Nanobody variants against the chaperone NapD

The target is the chaperone NapD from Chitinibacteraceae: MNIFSLVIRAVPGQLDTVKAAVAAVPGVEIHVEHEGKLIITVEDVPGVRCTEMLTRIQNIPNVASATLAYEYCDEENAPPKTLKQEQ

The starting nanobody, numbered sequentially along the chain: QVQLVESGGALVQPGGSLRLSCAASGFTGFTLKNRWYRQAPGKEREWVAGIRSRDGSTSYEDSVEGRFTISRDDARNTVYLQMNSLKPEDTAVYYCTKLVFYPAIGLPYEYWGQGTQVTVSS

Predicted structure:
């Protein structure tokens, strides 16, 4: 299962409309809204490919751009990164 | 400084119950998921349960489903694992984790607590 992050820019004056439409996309969580941008995470949805989700978001009316910032492989049974890193 | 602290591990008899707690402090990013893992002596660490921040949905490893319940108290910044019908095979160190997204750098990080010992023995 993957998580990816996007920076979405709305057409000026349309951020609220874009925010509402983006929030309705399965697997999306909006974290930051700032200066015409949204920073979001998208979790993989079973049966829907990541490229399909990106295309769906890019095609939302009044999205000026949607840029992939990062793709993270989130496997529940993966070994821990290190035990010493986060304390 | 960010911190996860597990508590509630104990020695219990088979069939008993425990509630583990995972208290979080100092985090400034956005939580995506909370999880519990366990590691028995001589075995690899295994996933036990998870809860998503986005929709609150929960998931469980097959051997604990129906016996364990993960829950979250956002006001106390604490995640719980209620463990019922405990068996000797549940004996392990239990670790909580928190997957945190930092928008400024666009990446998540997974943080681990130090663990709490659960022993199920007569």
């Amino acid at each position: 299962m993957n998580i990816f992050s996007l920076v979405i820019r709305a057409v000026p004056g349309q951020l609220d409309t874009v925010k509402a439409a983006v929030a309705a996309v399965p697997g999306v969580e909006i974290h930051v809204e700032h200066e015409g941008k949204l920073i979001i995470t998208v979790e993989d949805v079973p049966g829907v490919r990541c490229t399909e989700m990106l295309t769906r978001i890019q095609n939302i009316p009044n999205v000026a751009s949607a840029t992939l910032a990062y793709e993270y492989c989130d496997e529940e049974n993966a070994p821990p990164k290190t035990l010493k890193q986060e304390q | 400084q960010v911190q996860l602290v597990e508590s509630g591990g104990a020695l219990v008899q088979p069939g008993g119950s425990l509630r583990l707690s995972c208290a979080a402090s100092g985090f400034t990013g956005f939580t995506l998921k909370n999880r519990w893992y366990r590691q028995a002596p001589g075995k690899e660490r295994e996933w036990v349960a998870g809860i998503r921040s986005r929709d609150g949905s929960t998931s469980y490893e097959d051997s604990v489903e129906g016996r364990f319940t993960i829950s979250r108290d956002d006001a106390r910044n604490t995640v719980y694992l209620q463990m019922n019908s405990l068996k000797p095979e549940d004996t392990a160190v239990y670790y909580c984790t928190k997957l945190v997204f930092y928008p400024a750098i666009g990446l998540p990080y997974e943080y681990w607590g130090q663990g709490t010992q659960v022993t199920v023995s007569s």

All structures and binding outcomes here are computer predictions, not measurements.

The first candidate, S53R/Y111R, scores far below the starting design. Neither S53 in the binder's CDR2 nor Y111 in its CDR3 touches the target consistently, and the variant cannot be placed reliably. Both changes add a long, positive side chain, but the contacts do not explain the drop.

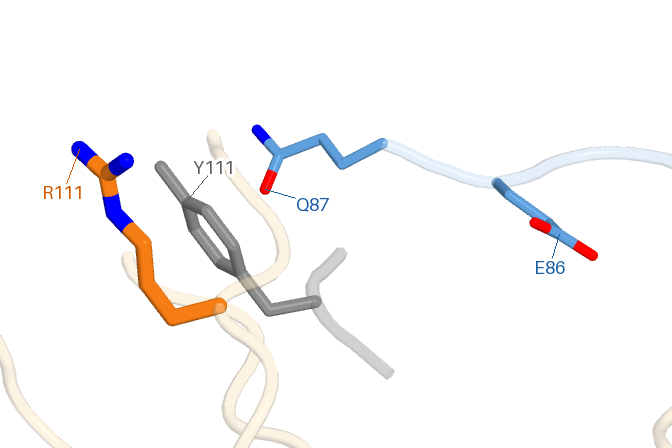
Y111R near target E86 and Q87, with the old side chain in gray, the new one in orange and target residues in blue. Only one of the repeated predictions is pictured each time, with dashes for its possible hydrogen bonds; the text counts only contacts that most of the models share.

K33Y, in CDR1, is expected to hurt badly. The lysine forms salt bridges with target E43 and D74, which a neutral tyrosine cannot make. No dependable binding mode emerges for the variant, but losing the positive charge between these acidic residues is a likely cause.

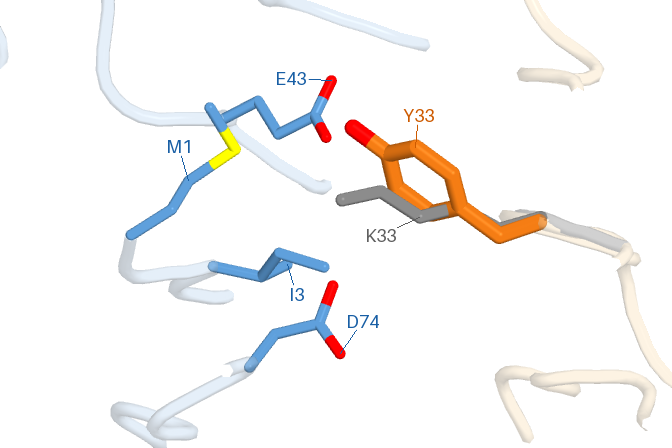
K33Y laid onto the earlier design's pose, with target M1, I3, E43 and D74.

L99N/L107D is computed to be strongly unfavorable. In the starting design these CDR3 leucines lie against target tyrosines, L99 on Y72 and L107 on Y70. Short polar side chains probably cover those rings poorly, although their placement is uncertain and the cost cannot be divided between the changes.

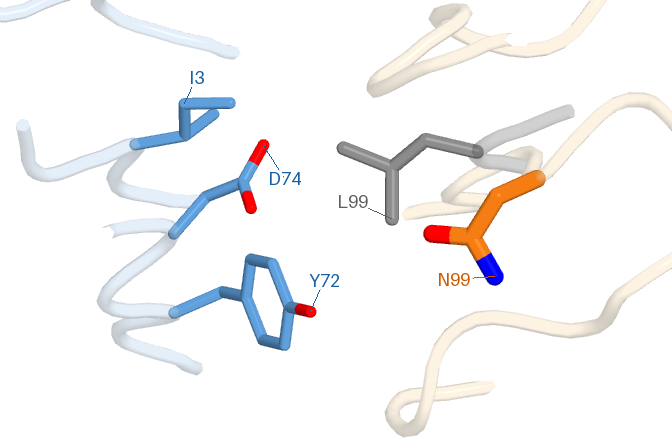
L99N with target I3, Y72 and D74.

F101Y/Y111N scores below the starting design. F101 in CDR3 nestles among target S5, H31, I39 and T41, while binder Y111 has no lasting contact. An added hydroxyl may be awkward to bury at 101, but with a second change present and no trustworthy pose, that remains a guess.

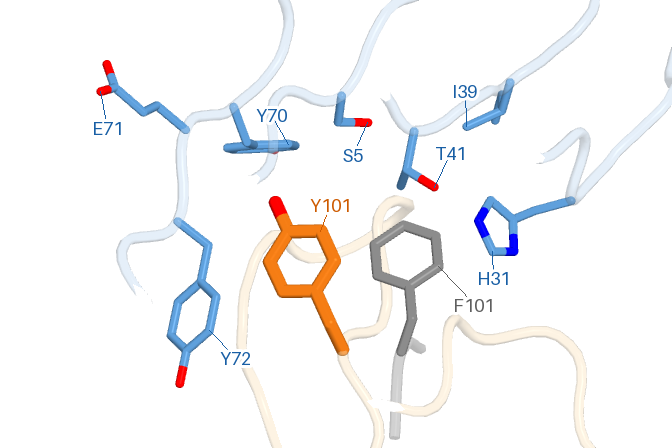
F101Y with target S5, H31, I39, T41, Y70, E71 and Y72.

The pair R35N/P108I is expected to hurt. R35 in CDR1 makes a salt bridge with target D74, and P108 in CDR3 rests on target Y70 and Y72. Asparagine gives up the charge pairing, a plausible cost, though the new contacts are unresolved and either change could be responsible.

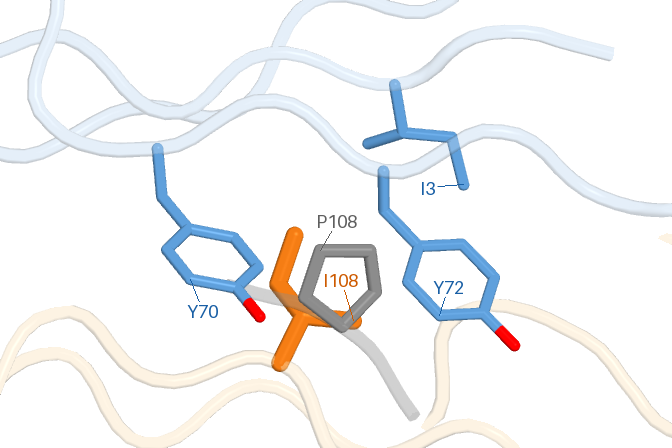
P108I with target I3, Y70 and Y72.

With R54H/P103T, the nanobody scores far below the start. R54 in CDR2 lies along target G27 and E29 and pairs with E43, while P103 in CDR3 touches target V32 and I39. Histidine is shorter and mostly neutral, and threonine is more polar and flexible than proline. Either could matter, as the variant has no clear bound position.

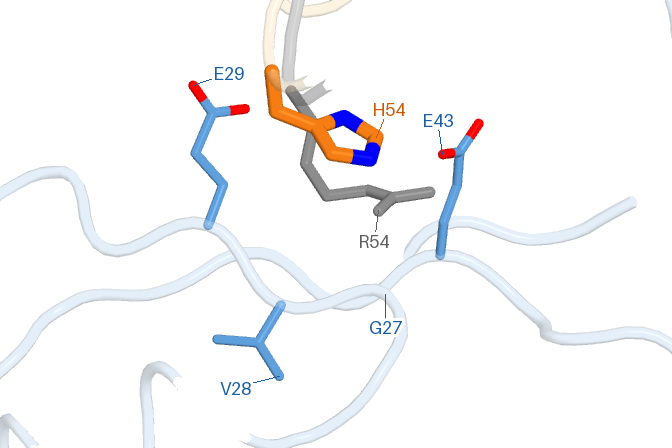
R54H overlaid on the earlier design's pose, with target G27, V28, E29 and E43.

G106L, in CDR3, scores above the starting design. Glycine offers only a backbone hydrogen bond to target S5. Leucine keeps that bond and also reaches target V7, I39 and A69, so the gain probably comes from covering this hydrophobic patch. G106L is carried forward in the best design so far.

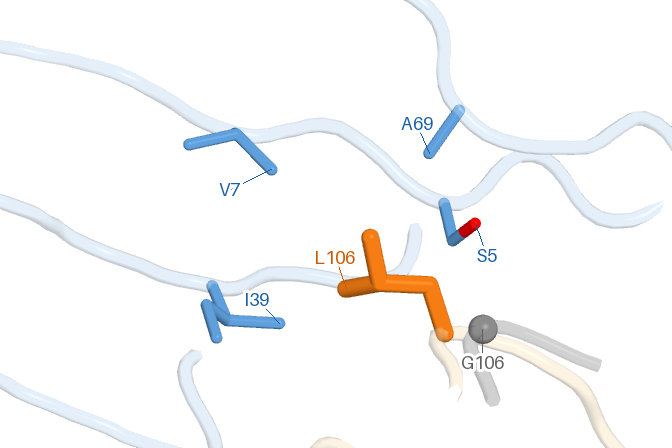
G106L with target S5, V7, I39 and A69.

F30T, in CDR1, scores about level with the best design so far. The phenylalanine leans on target H31, whereas threonine hydrogen bonds to it. Histidine can partner both rings and polar groups, so one interaction seems to substitute for the other. The design keeps F30.

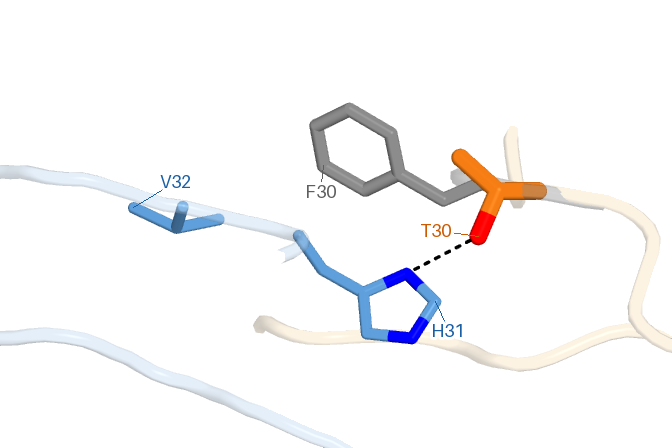
F30T with target H31 and V32.

S59H/P108Y is computed to be highly unfavorable. In the best design so far, S59 in CDR2 hydrogen bonds to target E76, and binder P108 sits against target Y70 and Y72. Both replacements bring larger, aromatic side chains that may crowd these sites, but there is no reliable pose to confirm it.

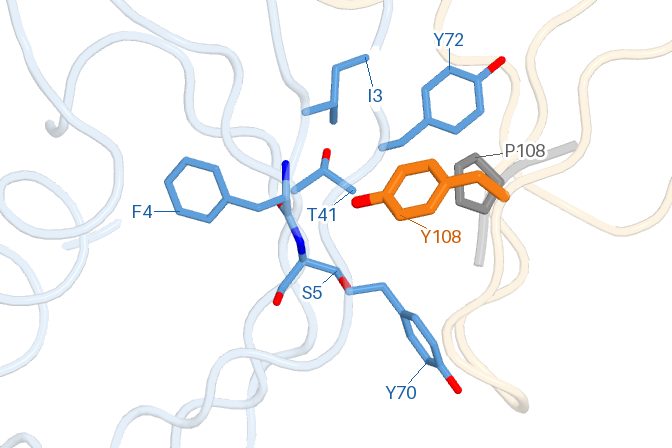
P108Y with target I3, F4, S5, T41, Y70 and Y72.

The candidate L99Y/L107K scores far below the best design so far. It replaces the leucines that meet target Y72 and Y70, and its own contacts cannot be assigned. Both candidates that alter L99 fare badly, which may reflect a preference for leucine there, but both also alter position 107.

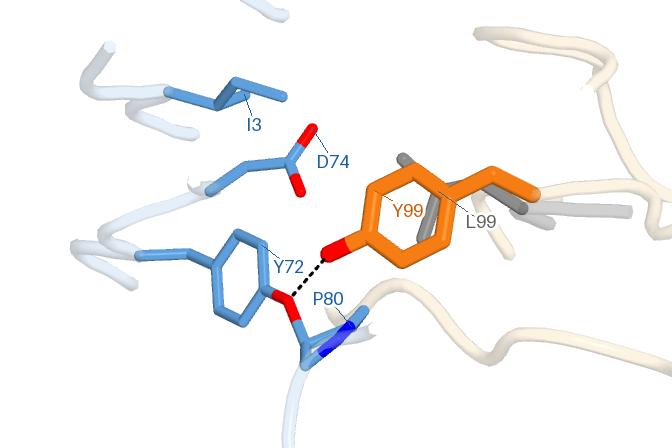
L99Y with target I3, Y72, D74 and P80.

L32I, in CDR1, is expected to hurt a great deal. Leucine touches target I3 and T41, while isoleucine holds only I3. Binder K33 also loses its salt bridge to target E43, and binder R52 stops packing against that glutamate. Branching closer to the backbone apparently disturbs the neighbors, even though size and hydrophobicity hardly change.

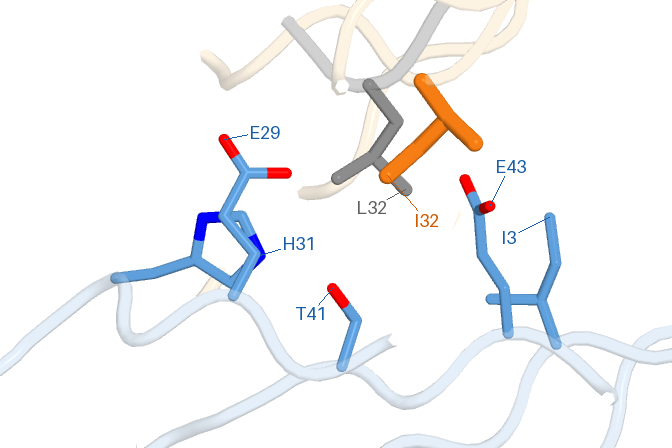
L32I with target I3, E29, H31, T41 and E43.

F101S is computed to be very unfavorable. Serine is small and polar, and is unlikely to fill the space the ring occupies among target S5, H31, I39 and T41. The variant finds no convincing pose, but as a lone change it shows how much the prediction depends on this position.

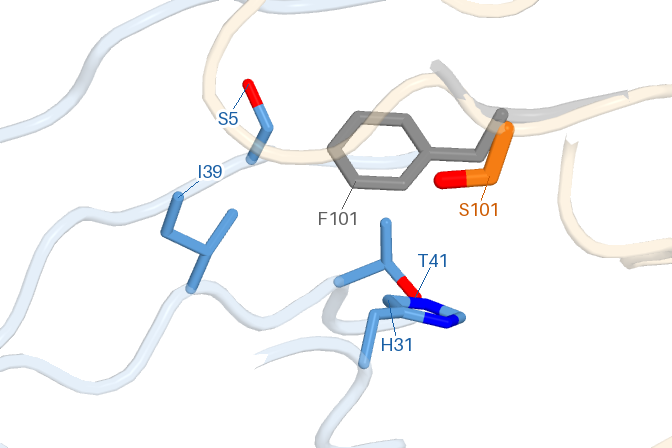
F101S laid onto the earlier design's pose, with target S5, H31, I39 and T41.

R35H/S53N scores below the best design so far, in which R35 forms salt bridges with target D74 and E76. Histidine manages only a hydrogen bond to D74, and binder residue 53 just grazes target E29 either way. Target E43 loses its bridge to binder K33 and its packing with binder R52. New contacts, from R52 to target M1 and from binder E110 to target Y72, do not appear to compensate. The lost charge at 35 is the likelier cause, though it is not isolated.

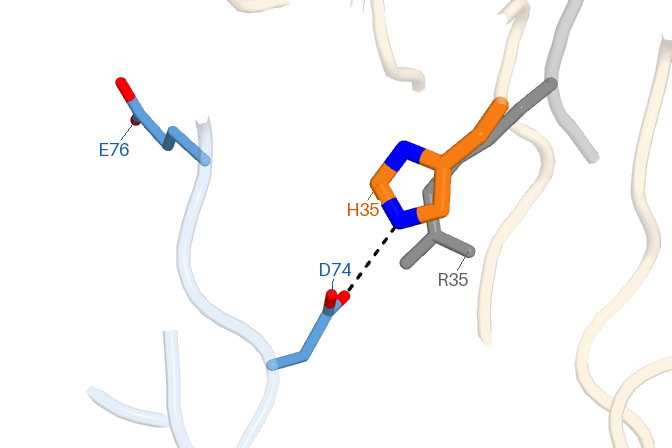
R35H with target D74 and E76.

R54E/L106G is expected to hurt severely. Returning to glycine removes the side chain that covers target V7, I39 and A69. Glutamate at 54 puts a negative charge where arginine meets target E29 and E43, so repulsion may add to the loss, although the bound arrangement is uncertain.

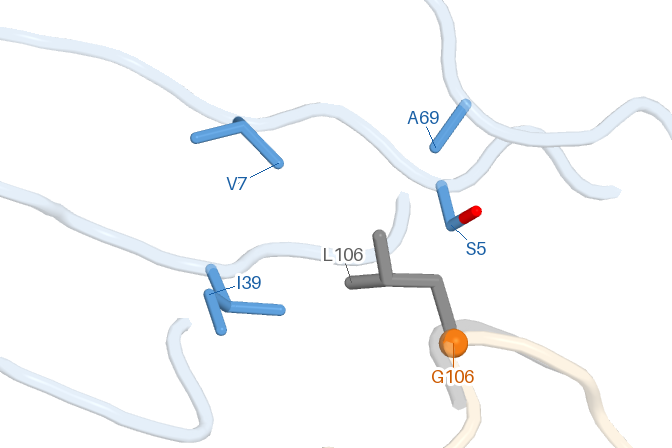
L106G overlaid on the earlier design's pose, with target S5, V7, I39 and A69.

L107R/P108I, in CDR3, is computed to be favorable, and both changes join G106L in the best design so far. Arginine lies against target Y70 as leucine did, a reasonable match for an aromatic ring. Isoleucine keeps proline's contact with target Y72 and trades Y70 for the hydrophobic I3. Neither change can take the credit alone, but the result hints that R35N was the burden in R35N/P108I, and that positive charge at 107 does not by itself explain L99Y/L107K.

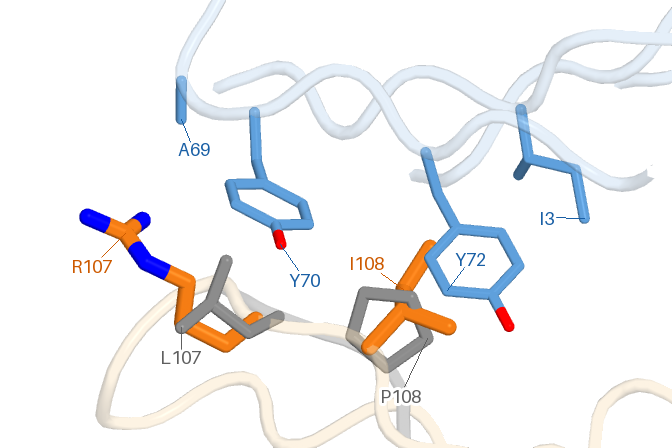
L107R/P108I with target I3, A69, Y70 and Y72.

On this background, F101L scores far below the best design so far. Leucine still touches target H31 and T41 but no longer reaches S5 or I39. Hydrophobicity alone seems insufficient where the broad, flat ring spanned the whole site.

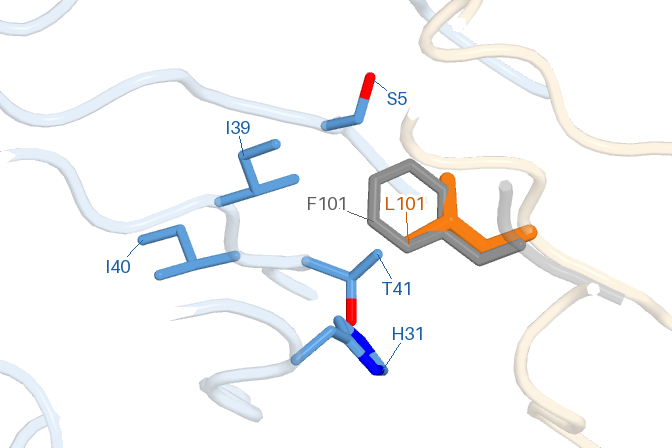
F101L with target S5, H31, I39, I40 and T41.

F101T is expected to hurt greatly. Threonine likewise retains target H31 and T41 while giving up S5 and I39, and binder L106 loses its backbone hydrogen bond to S5. This suggests that residue 101 also influences how the rest of CDR3 sits.

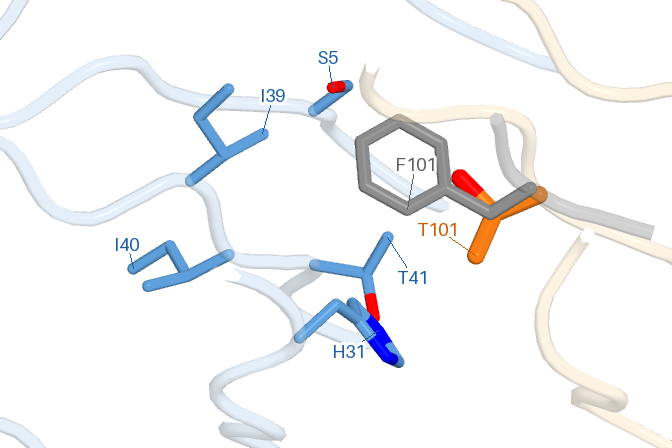
F101T with target S5, H31, I39, I40 and T41.

The best design overall carries G106L/L107R/P108I and scores far above the start, with moderate confidence in its predicted interface. Its sequence is: QVQLVESGGALVQPGGSLRLSCAASGFTGFTLKNRWYRQAPGKEREWVAGIRSRDGSTSYEDSVEGRFTISRDDARNTVYLQMNSLKPEDTAVYYCTKLVFYPAILRIYEYWGQGTQVTVSS

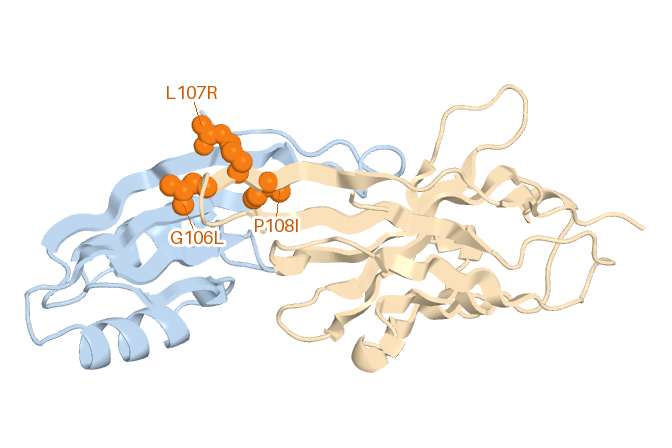
The whole final complex, with the target in pale blue, the binder in pale orange and the side chains that differ from the start as orange spheres.

Against NapD, the predictions favor a CDR3 that fits closely over the nonpolar parts of the target's strands. That means phenylalanine at 101, across target S5, H31, I39 and T41, and leucine at 106, covering target V7, I39 and A69 while its backbone bonds to S5. Arginine at 107 and isoleucine at 108 are favored as a pair against target Y70, Y72 and I3. Binder L99 and P103 look worth keeping, though they change only alongside other residues.

The predictions also favor leucine at binder position 32, against target I3 and T41, and positive side chains facing the target's acidic E43, D74 and E76. The evidence is clearest for binder K33, comes from paired changes for R35 and R54, and rests on contacts alone for R52. Binder position 30 accepts either phenylalanine or threonine. The changes to avoid are smaller side chains at 101, isoleucine at 32, a return to glycine at 106, and removing or reversing positive charge beside the acidic patch.